# Side-chain swaps in a nanobody against dynein light chain

The nanobody covered a mostly helical surface of dynein light chain, where acidic, polar and aliphatic side chains lay close to a lysine. Strand residues and a loop proline completed the site.

Target sequence: MASAEFKKVMAKPLVKHTDMPHEMSSEAVEIVVSAVDKYLTSENFEKASQMIKENMDKRYGPTWHCVIGEGFGFEITYESRQVLYMQYQERHSILVYKC

Starting nanobody sequence: QVQLVESGGALVQPGGSLRLSCAASGFTLSKHFMRWYRQAPGKEREWVAYISSSGDDSSYEDSVKGRFTISRDDARNTVYLQMNSLKPEDTAVYYCAKLSYEPGYPVTISWGQGTQVTVSS

Computed backbone of the complex, before any changes:
Amino acid sequence: MASAEFKKVMAKPLVKHTDMPHEMSSEAVEIVVSAVDKYLTSENFEKASQMIKENMDKRYGPTWHCVIGEGFGFEITYESRQVLYMQYQERHSILVYKC
Amino acid sequence: QVQLVESGGALVQPGGSLRLSCAASGFTLSKHFMRWYRQAPGKEREWVAYISSSGDDSSYEDSVKGRFTISRDDARNTVYLQMNSLKPEDTAVYYCAKLSYEPGYPVTISWGQGTQVTVSS
């Protein structure tokens, strides 16, 4: 098992990849963190992904998609400058994109 | 140089109300989501509420929904948490927080020192 200090480091948000403009990626990170925090205890990541998608649609227009999981690969077609891939709360990977 | 200072915590009876304030300095409040977290004795810090940078969106942890209201006053660089119908399980230190993210740098979280809320008869 990882040490308590290592778990604290891995619990922080970590942006793995994004091509979003800076202000957009900053807000998207905030939306993701808020949704994951809200649903972390219940582990209802379907609702977390729904919340992320809906907030992105509201803020930046349709049509956004969100995937949350552990250890997945992906290959997608998306609108340029409209993708965010990040980790939060250790093993949770979050993919947000518009197509 | 980011600074967040929480205030307004007090001892209150069950069913009572409190309004917490978070005075911000060292950054432009209007460009950030603002958050409240709380930490009860012996427990991990947990998320309570956020409000979007525009103020158009807010959301709450399920146990406080309908009782707590987050708001912001960007002209005063201040965030508020109105807490109504307080319960003993709301007893905690309440923290105001902001995220900072810049491409190429780790995400960071800035916290205040917290304000103690105690709900007991």

All structures and binding outcomes described here were computed, and none was measured. Residues are numbered sequentially along each chain, without an antibody numbering scheme. Each design was made from the best one so far, called the baseline, and compared with it.

## 1. H32A+F33W

With H32A+F33W in CDR1, predicted binding rose, and this design became the baseline. Binder Phe33 had rested against target Glu27, Glu30 and Ile31, with a backbone hydrogen bond to Glu30. Trp33 kept the packing, reached target Arg59 and hydrogen-bonded to Glu27, plausibly because an indole offers both a wider face and a donor. Binder Ala32 gave up histidine's marginal contact with Glu30, while binder Asp57 switched its salt bridge from target Lys58 to Arg59.

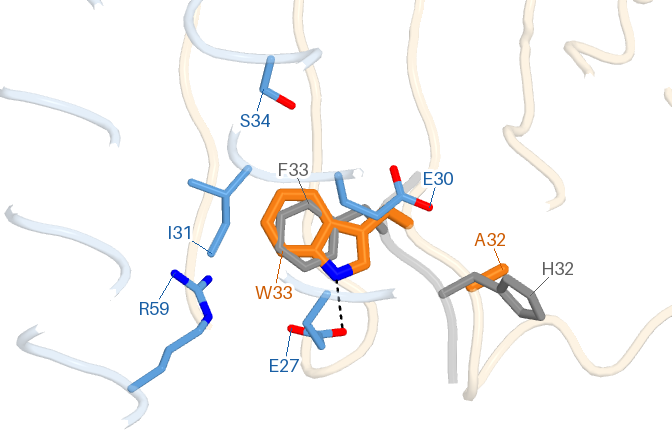
H32A+F33W near target Glu27, Glu30, Ile31 and Arg59, with old side chains in gray, new ones in orange and target residues in blue. Only one of the repeated predictions is pictured each time, with dashes for its possible hydrogen bonds; some don't hold up in repeat predictions, and the text doesn't count them.

## 2. W33K

In silico, the affinity of W33K declined sharply relative to the baseline. No reliable binding pose emerged. Although lysine might seem suited to target Glu27 and Glu30, its charge apparently could not replace the indole's packing across those residues and Ile31.

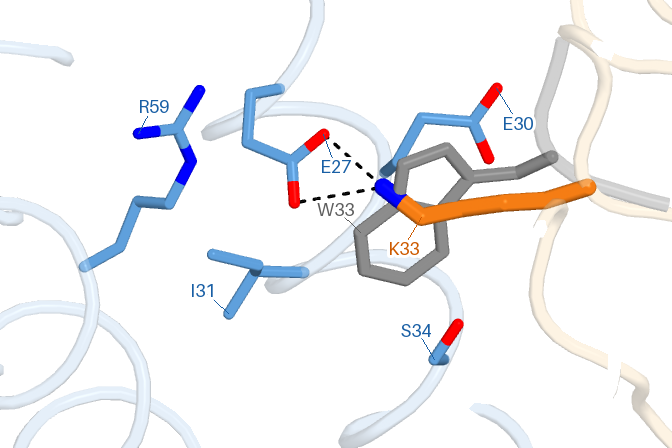
W33K beside target Glu27, Glu30 and Ile31.

## 3. W33T+R35N

W33T+R35N was predicted to render the binder far less potent than the baseline. Binder Arg35 had formed a salt bridge with target Glu30 and hydrogen bonds to the Glu30 backbone and target Ser34. With both it and Trp33 shortened, the complex could not be modelled with confidence, and the cost of each swap remained unresolved.

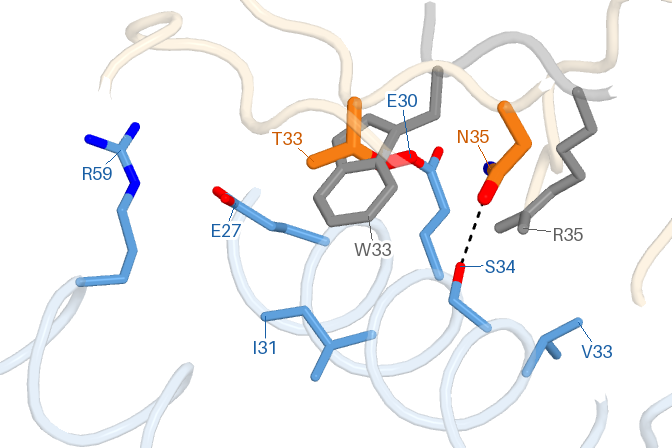
W33T+R35N with target Glu27, Glu30, Ile31 and Ser34.

## 4. R35T+L99F

The computed affinity of R35T+L99F came out far behind the baseline. Binder Thr35 made no lasting contact, probably being too short to reach arginine's partners. In CDR3, Leu99 had lain against target Glu30 and Val33, whereas Phe99 met Pro13 and Val33. The pose shifted, and binder Trp33 lost its hold on target Glu27 and Arg59.

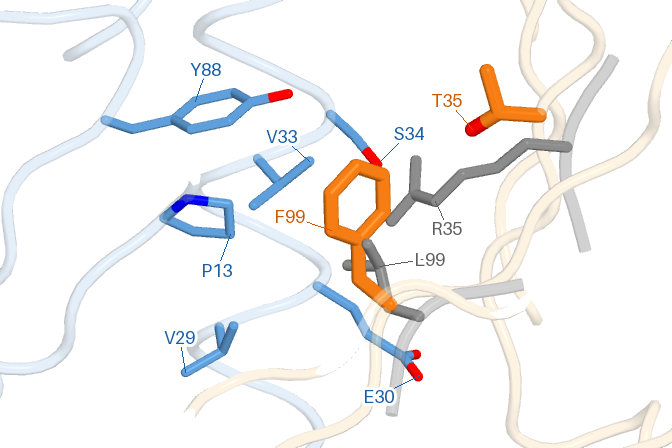
R35T+L99F with target Pro13, Glu30, Val33 and Ser34.

## 5. R35I+Y50G+S59T+P103T

Next to the baseline, R35I+Y50G+S59T+P103T was modelled to bind far worse. The replaced residues had engaged target Glu30, Ser34, Met51, Lys38 and His22. The nanobody now adopted a different pose, with its Ile35 and Thr59 against target Phe6, its Gly50 grazing that residue and its Thr103 free. Removing contacts across the site may have left too little to retain the original pose.

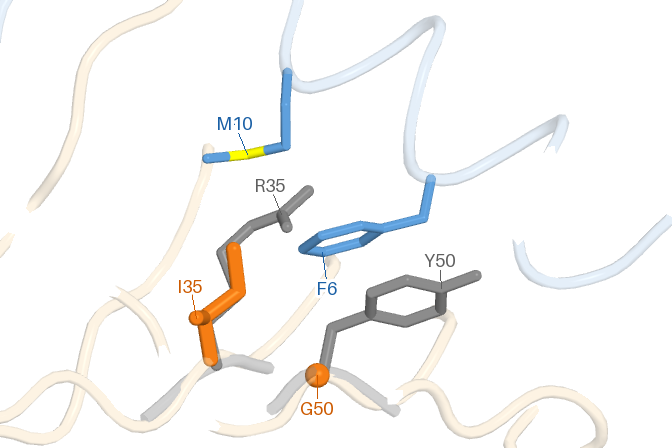
R35I and Y50G near target Phe6 and Met10, with the old binder laid onto the new pose.

## 6. W33T+R35H+S59E+V107M

W33T+R35H+S59E+V107M was classed by prediction as strongly affinity-lowering. It yielded no dependable pose. Besides replacing binder Trp33 and Arg35, it altered Ser59, a hydrogen-bond partner of target Lys38, and Val107, which had touched target Pro13. Any attraction between the new glutamate and Lys38 was seemingly insufficient to compensate.

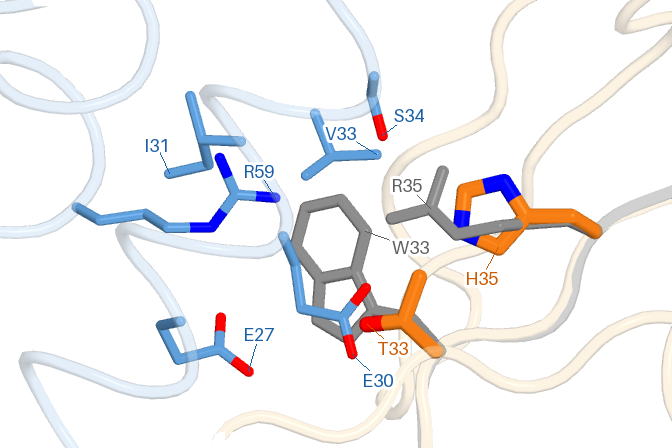
W33T and R35H near target Glu27, Glu30 and Ser34, with the variant laid onto the earlier design's pose.

## 7. W33Y+S52R+S53D+L99F

When W33Y+S52R+S53D+L99F was tried, modelled binding dropped steeply. In CDR2, Ser52 and Ser53 had only brushed target Arg59 and Glu27, respectively, so each swap there put a like charge near its neighbor. Repulsion was one possible cause, but the pose was uncertain and the swaps at binder positions 33 and 99 could also have contributed.

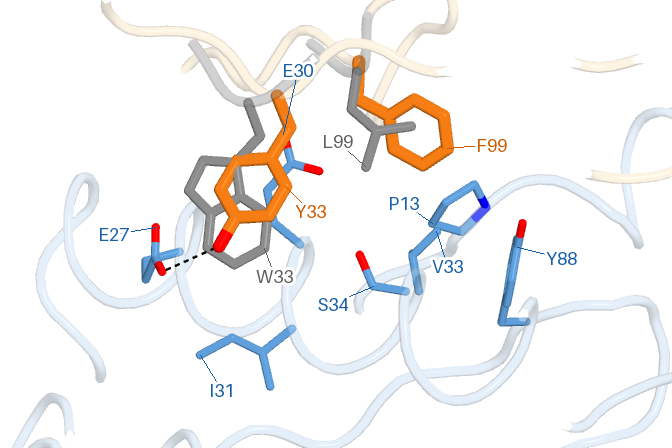
W33Y and L99F with target Pro13, Glu27, Glu30 and Val33.

## 8. R35G

The in silico affinity of R35G fell far below the baseline. Removing this side chain alone left the nanobody without a credible placement. The result suggested that binder Arg35 was an anchor, its long, positively charged side chain tying target Glu30 and Ser34 to the binder.

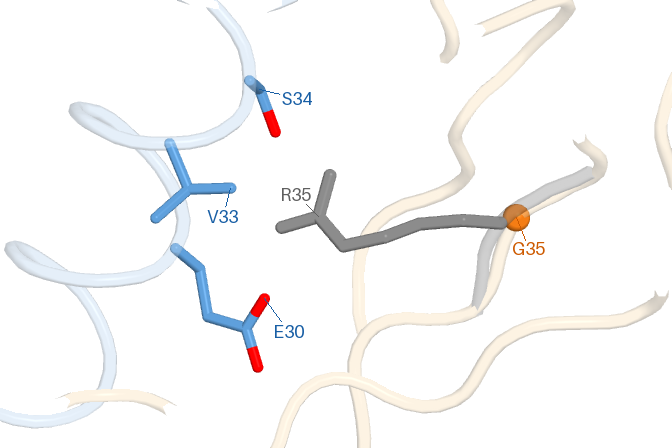
R35G near target Glu30, Val33 and Ser34, with the variant laid onto the earlier design's pose.

## 9. W33G+R35Y

W33G+R35Y was expected to make the binder much less potent than the baseline. Binder Tyr35 still hydrogen-bonded to the target Glu30 backbone and lay against Glu30, Val33 and Ser34, but it could form no salt bridge. Gly33 offered only a backbone hydrogen bond to Glu30. Binder Tyr50 exchanged target Met51 for Glu30, and binder Ser59 lost its bond to target Lys38. The new contacts apparently did not make up for the missing indole and charge.

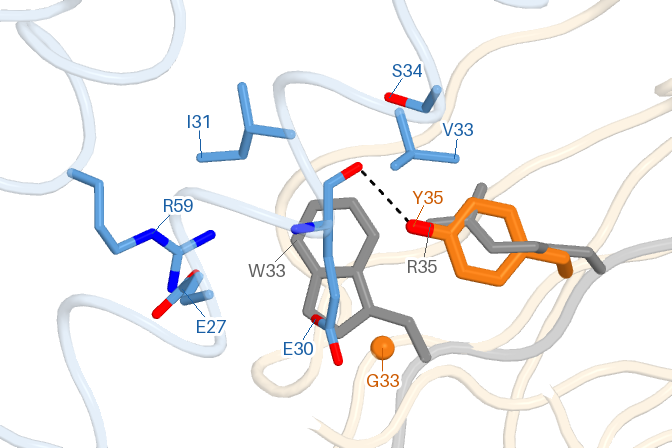
W33G+R35Y with target Glu27, Glu30, Val33 and Ser34.

## 10. I109F

The predicted affinity of I109F came out ahead of the baseline, and the swap was carried forward. In CDR3, Ile109 had touched target Pro13. Phe109 kept that contact and also reached target Tyr88 on a strand. The larger ring probably helped by burying more nonpolar surface at this part of the site.

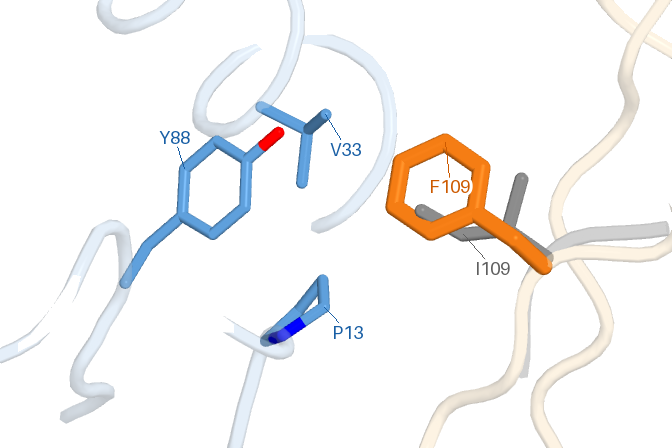
I109F beside target Pro13, Val33 and Tyr88.

## 11. W33D+S59D+L99K+P103T

Compared with the new baseline, W33D+S59D+L99K+P103T was predicted to bind far worse. No trustworthy pose was available to explain why. Binder Asp33 would bring negative charge toward target Glu27 and Glu30, and binder Lys99 would put a charge where leucine had met target Val33. Both were plausible liabilities, though neither was isolated.

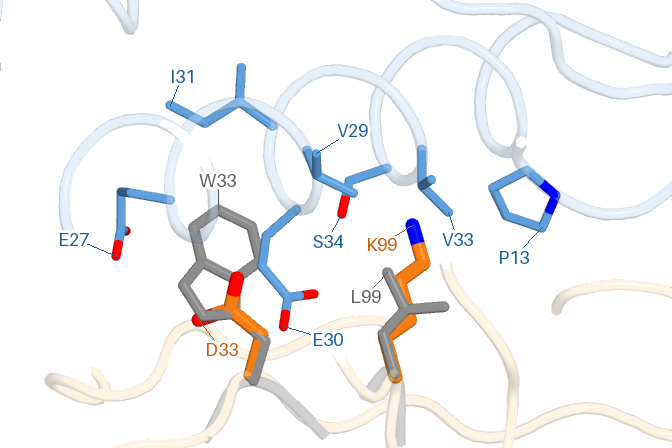
W33D and L99K near target Glu27, Glu30 and Val33, with the variant laid onto the earlier design's pose.

## 12. W33N

W33N was computed to be affinity-lowering. Binder Asn33 touched and hydrogen-bonded to target Glu30 but lacked tryptophan's contacts with Glu27, Ile31 and Arg59. CDR2 also loosened, as its Tyr50 left target Ser34 and Met51 and its Ser59 lost the bond to target Lys38. A hydrogen bond without broad packing seemed insufficient at position 33.

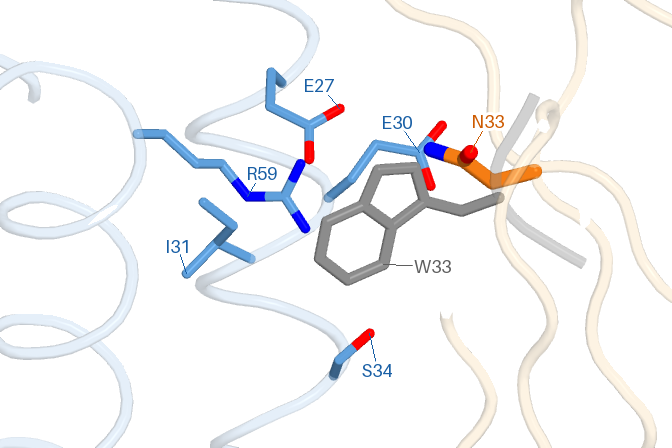
W33N beside target Glu27, Glu30 and Ile31.

## 13. A32H

With the reversion A32H, predicted binding held about steady, and the baseline was retained. Binder His32 skimmed target Glu30, where alanine had made no stable contact. Added contacts from binder Trp33 to target Glu30 and Ser34 brought no clear benefit. This indifference at position 32 suggested that F33W had supplied the gain in design 1.

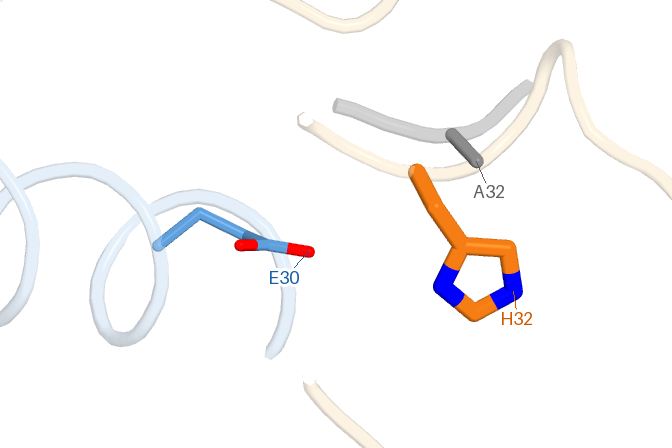
A32H beside target Glu30.

## 14. D57G+Y101G

In silico, the affinity of D57G+Y101G was roughly on par with the baseline, which stayed in place. Binder Asp57 had only a glancing contact with target Asn55 to lose. Binder Tyr101, however, had covered target Val15, Ser25 and Val29, while Gly101 merely grazed target His22. The contacts did not explain why losing the ring was tolerated.

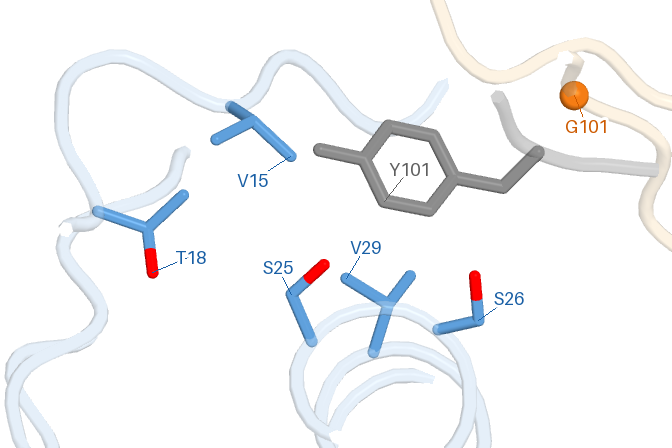
Y101G with target Val15, Ser25, Ser26 and Val29.

## 15. Y50I

Y50I was modelled as leaving the binder less potent than the baseline. In CDR2, Tyr50 had spanned target Ser34 and Met51, but Ile50 reached only Ser34. Hydrogen bonds from binder Trp33 to target Glu27 and from binder Ser59 to target Lys38 also disappeared. New salt bridges from binder Asp57 and Asp62 to target Lys58 and Lys38 did not compensate, suggesting that the ring helped seat the surrounding interface.

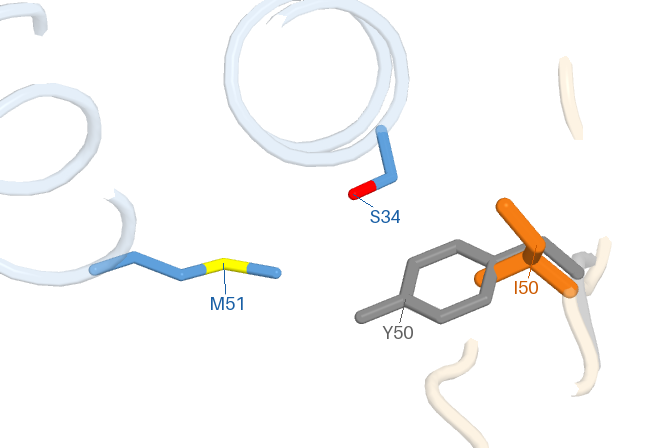
Y50I beside target Ser34 and Met51.

## 16. A32H+S52N+Y101H+G104I

The computed affinity of A32H+S52N+Y101H+G104I came out ahead, and this design became the baseline. Where binder Tyr101 had covered target Val15, Ser25 and Val29, His101 lay against Ser26, Val29 and Glu30. It also hydrogen-bonded to Glu30 and made a backbone hydrogen bond with target His22, which lost its bond to binder Glu102. Binder His32, Asn52 and Ile104 made no persistent contacts. His101 was thus a plausible source of the gain, but it was not isolated, and the other swaps may have affected loop shape.

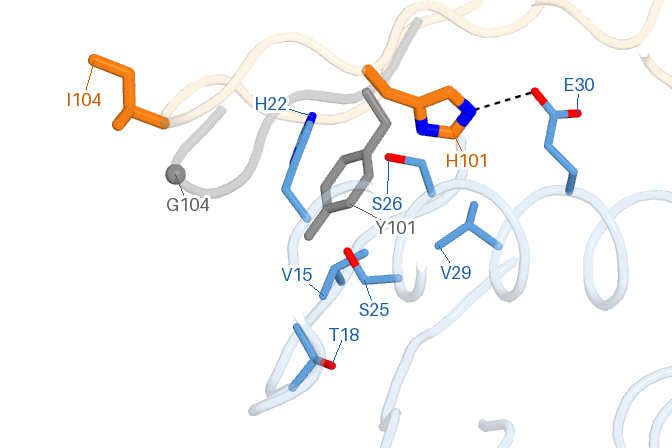
Y101H and G104I with target His22, Ser26, Val29 and Glu30.

## 17. S59Q+V107L

Next to this baseline, S59Q+V107L was predicted to bind worse. Binder Gln59 kept serine's hydrogen bond to target Lys38 and added packing there. Binder Leu107 gained a main-chain hydrogen bond with target Pro13 but lost valine's contact with Val29. Elsewhere, binder Tyr37, Leu99 and His101 lost packing against target Asp37, Val33 and Val29, respectively, so the longer side chains may have disturbed the wider fit.

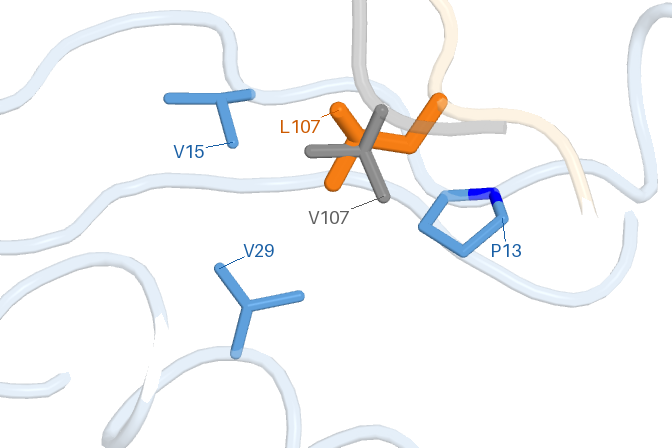
V107L beside target Pro13, Val15 and Val29.

## 18. P106N

P106N was classed by prediction as affinity-preserving and was not adopted. Binder Pro106 had no regular partner, and Asn106 only brushed target Lys12. Within CDR3, Tyr105 gained contact with target Val15 and His17 while Pro103 left target His22, changes that may have offset each other.

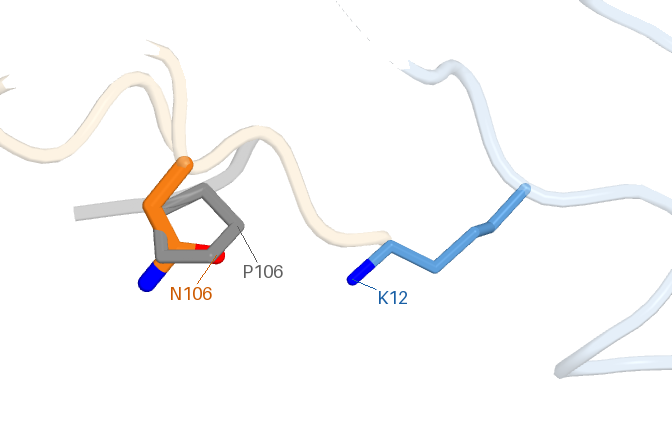
P106N beside target Lys12.

## 19. W33Y+V107Y

When W33Y+V107Y was tried, modelled binding dropped, and the baseline stood. Binder Tyr33 preserved the hydrogen bond to target Glu27 but did not reach Ile31. Binder Tyr107 added contact with target Val15 and a main-chain bond with Pro13, while binder His101 lost packing against target Val29 and Glu30. Either swap could have caused the decline.

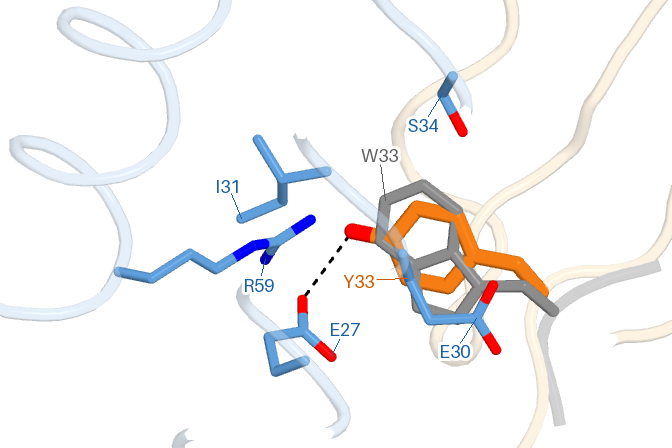
W33Y beside target Glu27, Glu30 and Ile31.

## The resulting interface

Design 16 was the best overall, with predicted binding far better than that of the start and a confidently modelled interface. It carried F33W+S52N+Y101H+G104I+I109F, position 32 having returned to histidine.

Final nanobody sequence: QVQLVESGGALVQPGGSLRLSCAASGFTLSKHWMRWYRQAPGKEREWVAYINSSGDDSSYEDSVKGRFTISRDDARNTVYLQMNSLKPEDTAVYYCAKLSHEPIYPVTFSWGQGTQVTVSS

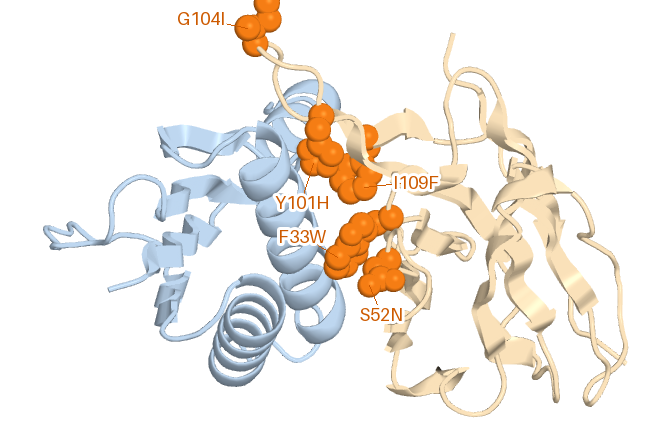
The whole final complex, with the target in pale blue, the binder in pale orange and side chains that differ from the start as orange spheres.

The predictions favored a binder centered on the helical surface around target Glu30. Binder position 35 called for arginine, which paired with Glu30 and bonded to Ser34, and every design replacing it fared far worse. Position 33 did best with tryptophan, which combined a hydrogen bond to target Glu27 with packing out to Ile31.

Around this core, the predictions preferred aromatic rings to isoleucine at binder position 50, with tyrosine over target Ser34 and Met51, and at position 109, with phenylalanine over target Pro13 and Tyr88. The best design also held target Asp37 and Lys38 through binder Tyr37, Trp47 and Ser59, and placed Leu99, His101, Pro103 and Val107 of CDR3 against the target, although none of these was tested alone. Binder positions 32, 57, 101 and 106 tolerated the swaps tried.

The predictions argued against small or charged residues at binder position 33 and against any loss of Arg35. More tentatively, they disfavored like charges facing target Glu27 and Arg59, and extra bulk at binder position 107, where new local contacts came with losses elsewhere.